Designing a minibinder against 7-cyano-7-deazaguanine reductase

The target is a bacterial NADPH-dependent 7-cyano-7-deazaguanine reductase, an enzyme of queuosine biosynthesis. The site spans its N-terminal helical region and the neighbouring strands and loops.

Target sequence: MTEQERQALAEKLAALREEALAHTEQALAYMARFGVRPEGRIQPFLPPEARQQHIDRLPYEHAVRQVVVYETEPGEFSAVCPFSGLPDYGVLRIEYVPGSWILELKSLKYYIVSWRNIGAAQEDLTAIIYQDLMRHLEDPEYLRVITVYNVRGGIRTTCTIDSREQGR

Starting binder, a helical design of 87 residues: NGIMSEFIEDEEELLYFAIDAVIVFMARKYGLRYVEIVRKMSYGQREELRDIIDELAEELDEVQSLKEFEETMDKYAEIVAELAESV

Every structure here is a computed model, and every gain or loss of binding is a prediction rather than a measurement. Edits are always to the binder.

1. Q: Compare the R46N variant with the starting design: which is predicted to bind more tightly?

A: The starting design, by far. Binder Arg46, in helix 4, hydrogen-bonds to the backbone of target Pro44 and Gly85 and rests against Pro44. With asparagine, the binder cannot be placed reliably. The shorter side chain probably cannot bridge those backbone groups.

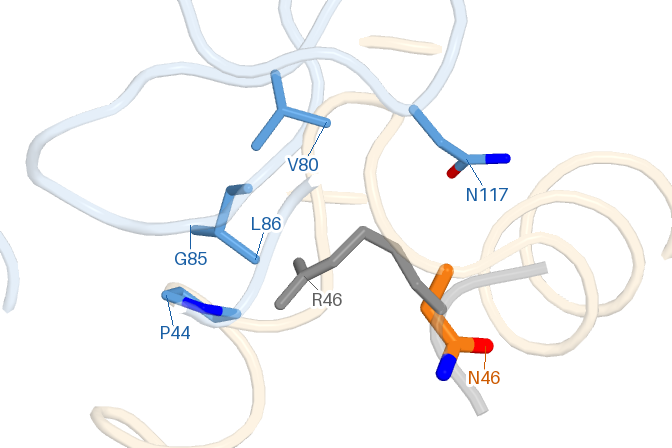
R46N laid onto the earlier pose, with the old side chain gray, the new one orange, and target residues including Pro44 and Gly85 blue. In every panel, a dashed line is a polar contact in that particular model; the text goes by what most predictions agree on, which may be fewer bonds.

2. Q: Does D20I enhance predicted binding?

A: No, it reduces it sharply. Either residue at this helix 2 position touches target Ala20, but with isoleucine the binder shifts. Binder Leu15 and Tyr16 lose contacts with target Tyr89, and binder Glu13 loses its salt bridge to target Arg17. A branched hydrophobe may fit poorly here.

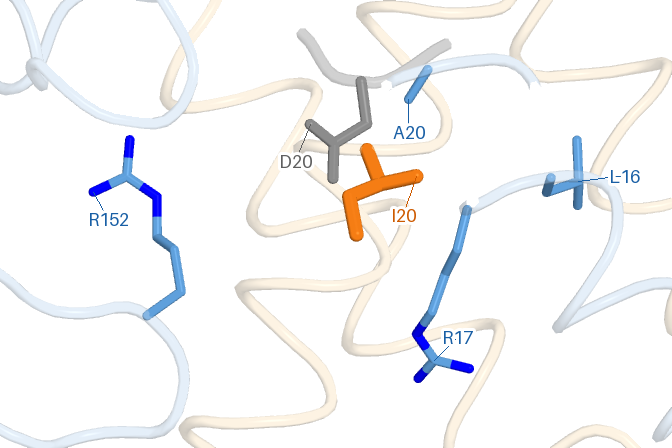
D20I with target Leu16, Arg17, Ala20 and Arg152.

3. Q: If we swap in I19V+R39F, is the binder expected to hold on any differently?

A: Yes, it holds on better in the model. In helix 2, Val19 keeps isoleucine's contact with target Tyr89 and adds Leu86. In helix 3, Phe39 gives up arginine's hydrogen bonds to the backbone of target Pro82 and Phe83, still touches Met31 and Pro44, and lies against Phe83, Ser84 and Gly85. Broader packing may explain the gain, though neither edit can be credited alone. Both carry forward into the current lead.

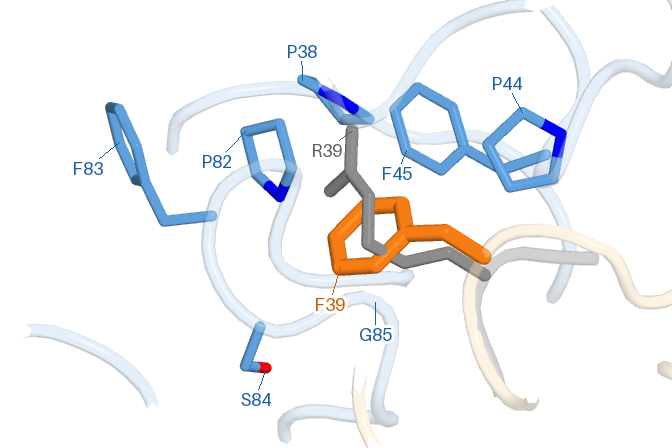
R39F with target Pro44, Phe83, Ser84 and Gly85.

4. Q: If the current lead acquires M41V+L66F, which direction would predicted binding move?

A: Steeply downward, most likely. The binder's loop residue Met41 only grazes target Pro44, and valine makes no lasting contact. In helix 5, Phe66 keeps target Leu9 and Lys12 and reaches Leu16, but loses leucine's packing and backbone hydrogen bond with Glu5. Distant contacts with target Tyr89 also suffer. Either edit could be responsible.

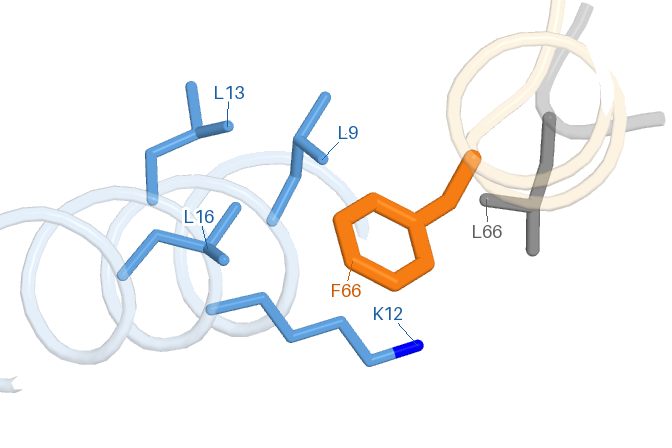
L66F with target Leu9, Lys12 and Leu16, the old binder laid onto the new pose.

5. Q: Does L15K+V38P confer improved recognition of the target?

A: No, predicted recognition worsens greatly. Lysine at 15, in helix 2, abandons leucine's contact with target Tyr89. Proline at 38 loses valine's packing against target Gly85 and Leu86 and merely brushes Pro44. A charge at a nonpolar contact and a proline in helix 3 are both plausible causes.

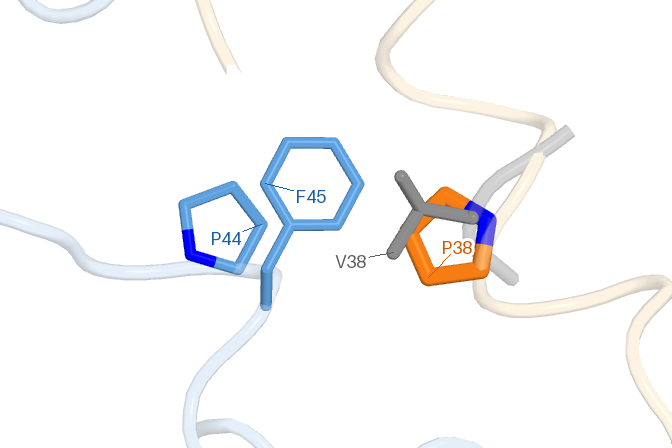
V38P with target Pro44 and Phe45, the old binder laid onto the new pose.

6. Q: Does I53F+L66Y retain less predicted affinity than the current lead?

A: Yes, it retains less. In helix 4, position 53 trades target Pro87 for Leu86. Tyr66 touches target Ala8 and Leu9 but leaves Glu5 and Lys12. The rings may be too bulky, although neither aromatic at 66 is tested alone.

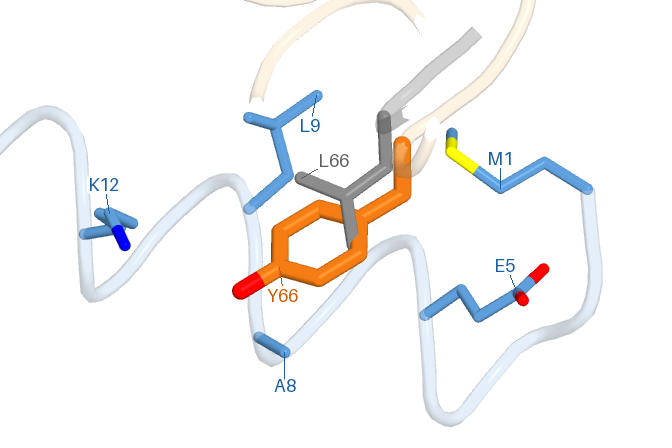
L66Y with target Glu5, Ala8, Leu9 and Lys12.

7. Q: Compare L15F with the current lead: which is modelled to bind more tightly?

A: The current lead. Phe15 keeps target Tyr89 and adds Gly75, but binder Glu12 loses both of those residues, and binder Val19 loses target Leu86. The larger ring seems to gain its contact at its neighbours' expense.

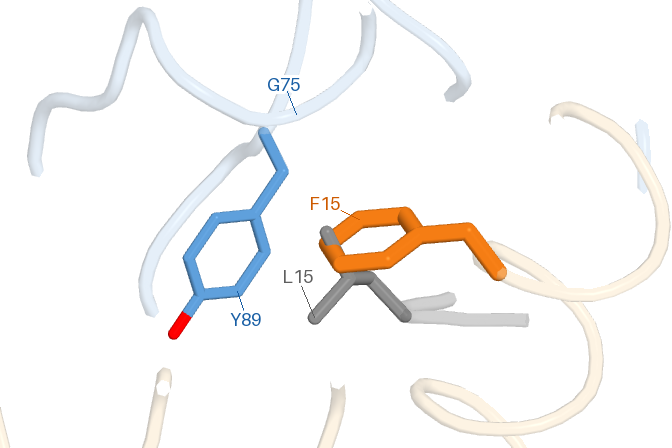
L15F with target Gly75 and Tyr89.

8. Q: Does F7L+L15V enhance computed binding?

A: No, it reduces it. In helix 1, Leu7 keeps target Arg6, Leu9, Ala10 and Leu13 but loses Met1. Val15 still touches target Tyr89, while binder Glu12 slips off Gly75 and Tyr89. Both side chains shrink and may fill their spaces less well, but their effects cannot be separated.

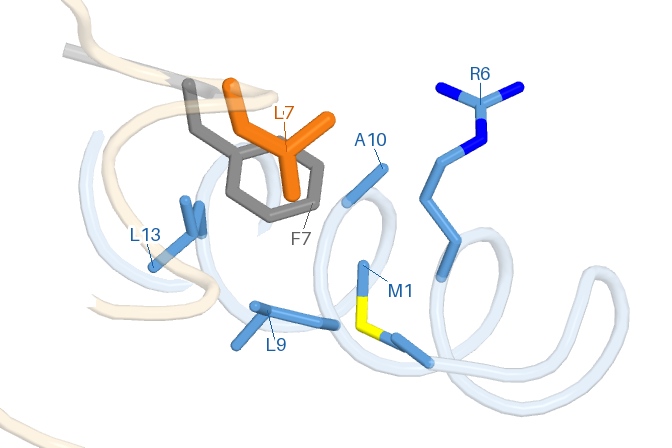
F7L with target Met1, Arg6, Leu9, Ala10 and Leu13.

9. Q: If we swap in I3A, does the modelled hold change?

A: Not really; it is about the same. Near the start of helix 1, alanine keeps target Met1 and gives up isoleucine's contact with Leu9, which therefore seems dispensable. The current lead keeps Ile3.

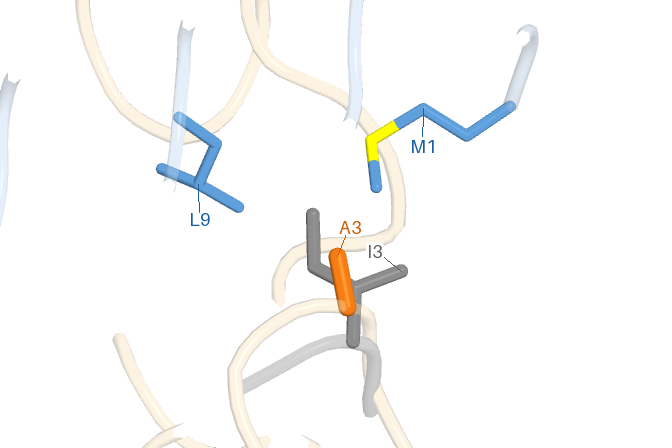
I3A with target Met1 and Leu9.

10. Q: If the current lead acquires D20I+E36F, where would predicted binding go?

A: Far downward, most likely. In this lead, binder Asp20 forms a salt bridge with target Arg152. Isoleucine forfeits it while touching Arg17 and Ala20. In helix 3, Phe36 replaces a hydrogen bond to target Tyr30 with packing, and elsewhere binder Tyr16 loses target Asp88 and Tyr89. D20I alone is costly in round 2, so it is the likelier culprit.

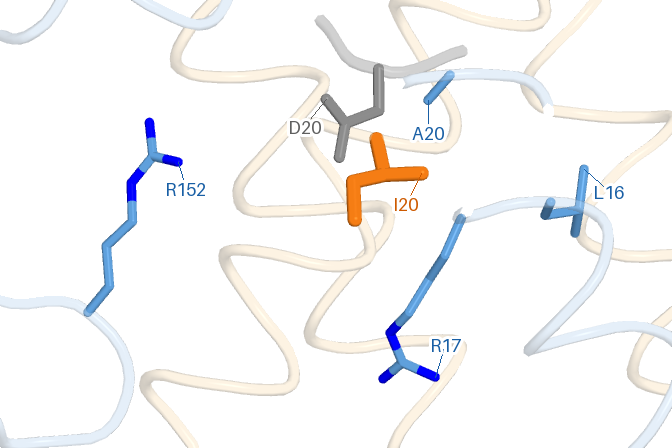
D20I with target Arg17, Ala20 and Arg152.

11. Q: Does I23V confer improved recognition?

A: No, predicted recognition is far worse. Binder Ile23, in helix 2, touches both target Ala20 in the helical region and Leu86 on a strand. Valine only skims Ala20, His23, Thr24 and Gln43, and the binder shifts, pulling its Glu12 off target Pro74, Gly75 and Tyr89. Isoleucine's extra carbon appears to help seat the helix.

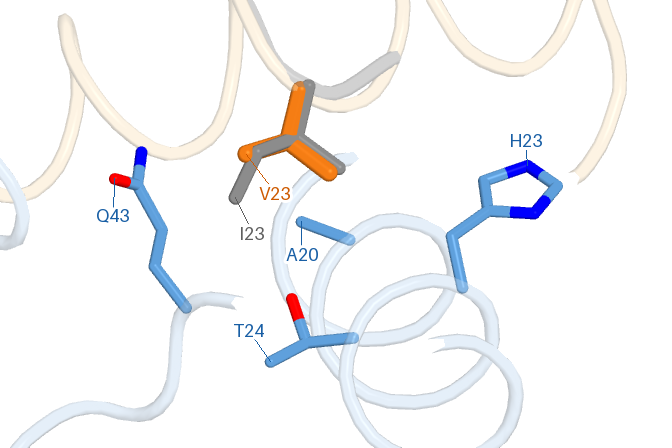
I23V with target Ala20, His23, Thr24 and Gln43, the old binder laid onto the new pose.

12. Q: Does I53P retain less computed affinity than the current lead?

A: Yes, much less. Proline loses isoleucine's contact with target Pro87 and scarcely reaches Leu86. The binder shifts, again at the cost of its Glu12 contacts. Lacking a backbone NH, proline may also distort helix 4.

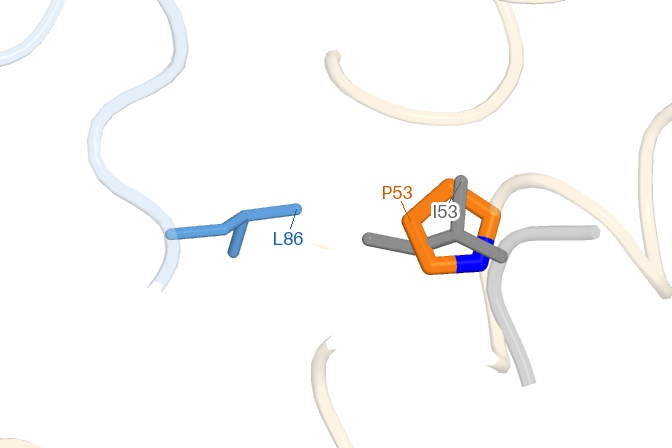
I53P with target Leu86, the old binder laid onto the new pose.

13. Q: Compare Y16V+R50L with the current lead: which is expected to bind more tightly?

A: The current lead, by a wide margin. Binder Tyr16, in helix 2, lies against target Asp88, Tyr89 and Asn150 and hydrogen-bonds to the backbone of the latter two; valine keeps no stable contact. Binder Arg50, in helix 4, hydrogen-bonds to target Ser78, Tyr89 and the Arg116 backbone, whereas leucine only packs against Pro87 and Tyr89. The binder shifts. Removing the like charge near target Arg116 apparently cannot offset the combined losses.

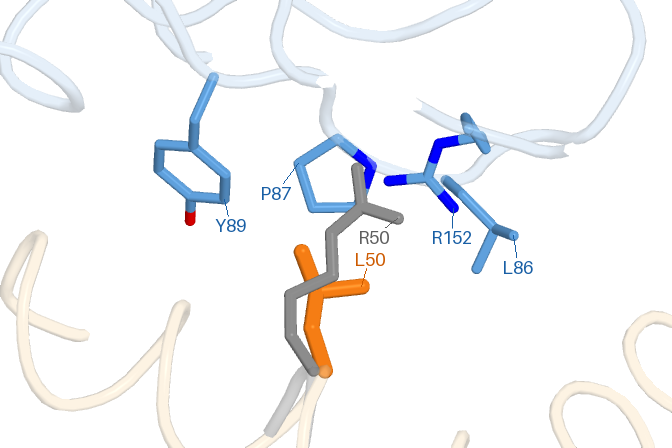
R50L with target Leu86, Pro87 and Tyr89, the old binder laid onto the new pose.

14. Q: Does E12S+M41V enhance predicted binding?

A: No, it reduces it. Binder Glu12, early in helix 2, touches target Pro74, Gly75 and Tyr89 and hydrogen-bonds to Asn150. Neither Ser12 nor Val41 holds a lasting contact. Serine is probably too short, but M41V is never tested alone and may contribute.

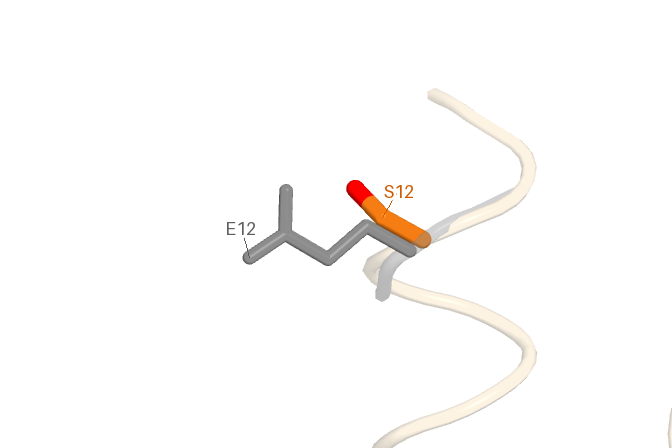
E12S with the old binder laid onto the new pose and no target residue close enough to draw.

15. Q: If we swap in L32E, is the binder predicted to hold on differently?

A: Not really; much as before. In helix 3, glutamate keeps leucine's contact with target Tyr30 and loses Gln26, while binder Arg33 picks up Tyr30. The position seems to tolerate charge. The current lead keeps Leu32.

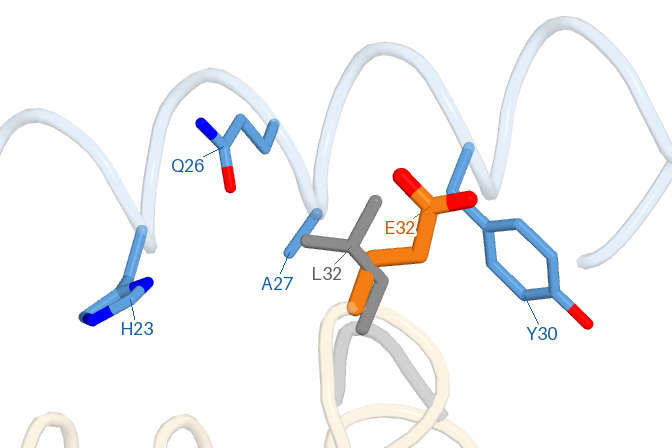
L32E with target Gln26 and Tyr30.

16. Q: If the current lead acquires E12L, which way would predicted binding move?

A: Upward, most likely. Leucine gives up target Pro74, Gly75 and the hydrogen bond to Asn150, and instead nestles against Tyr89, Gly90 and Asn150. Nearby, binder Asp10 and Glu13 gain salt bridges to target Arg156 and Arg17, respectively, although binder Arg50 loses its hydrogen bond to target Tyr89. This spot seems to reward nonpolar bulk, which serine also lacks. E12L joins the current lead.

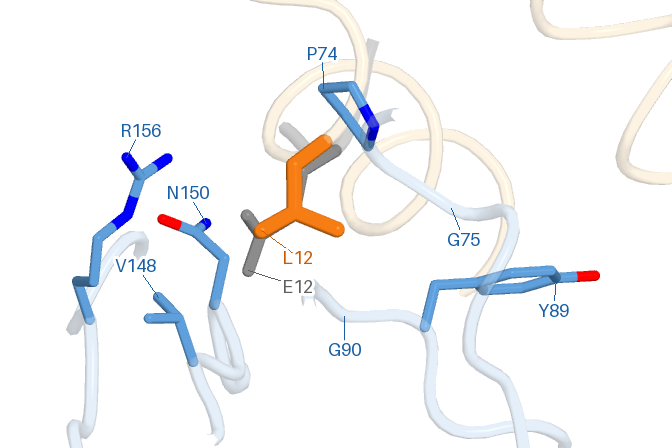
E12L with target Tyr89, Gly90, Asn150 and Arg156.

17. Q: Does E70D confer improved recognition?

A: No; predicted recognition is essentially unaffected. In helix 5, aspartate loses glutamate's packing against target Lys12 but preserves their salt bridge, suggesting that either length serves. The current lead keeps Glu70.

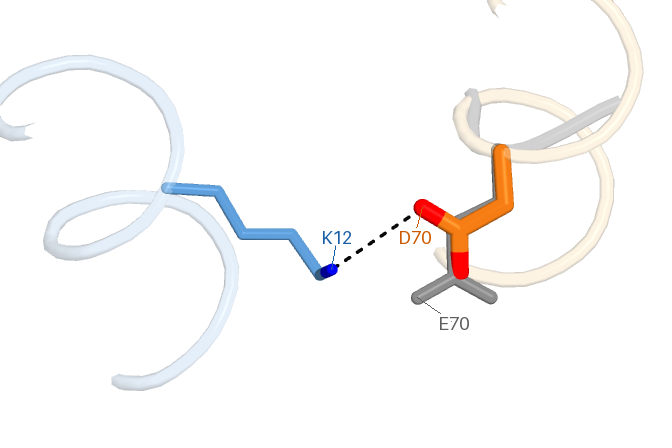
E70D with target Lys12.

The best design overall is E12L+I19V+R39F. It is predicted to bind far better than the starting design, with a confidently modelled interface.

Final sequence: NGIMSEFIEDELELLYFAVDAVIVFMARKYGLRYVEIVFKMSYGQREELRDIIDELAEELDEVQSLKEFEETMDKYAEIVAELAESV

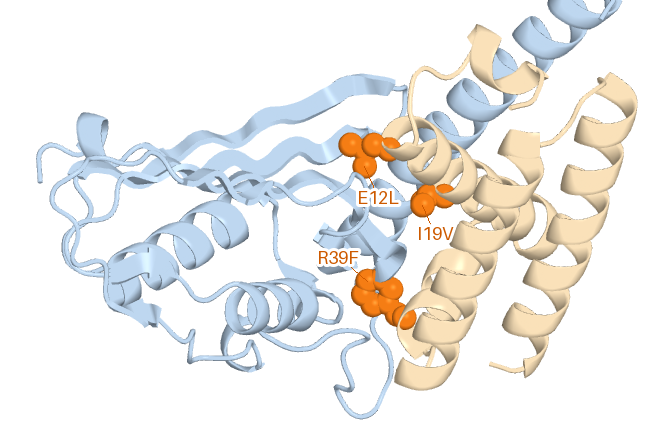
The whole final complex, with the target pale blue, the binder pale orange and side chains that differ from the start as orange spheres.

What does this target want from a binder? The predictions favor a well-seated helix 2, with leucine at 12 and 15, Tyr16 and Val19 gathered around target Tyr89. They favor aspartate over isoleucine at 20, and Ile23 spanning target Ala20 and Leu86. Along the target stretch from Phe83 to Pro87, they favor nonpolar Val38, Phe39 and Ile53, with Arg46 and Arg50 supplying long hydrogen-bond donors. Binder Phe7 and Leu66 cover the target's N-terminal helix. The evidence for positions 7, 16, 19, 38, 39, 50 and 66 comes only from paired edits.

Binder positions 3, 32 and 70 tolerate the substitutions tried. The predictions argue against shortening Ile23 or Arg46, enlarging Leu15, putting proline in the contacting helices and, less certainly, placing aromatic rings at 53 or 66.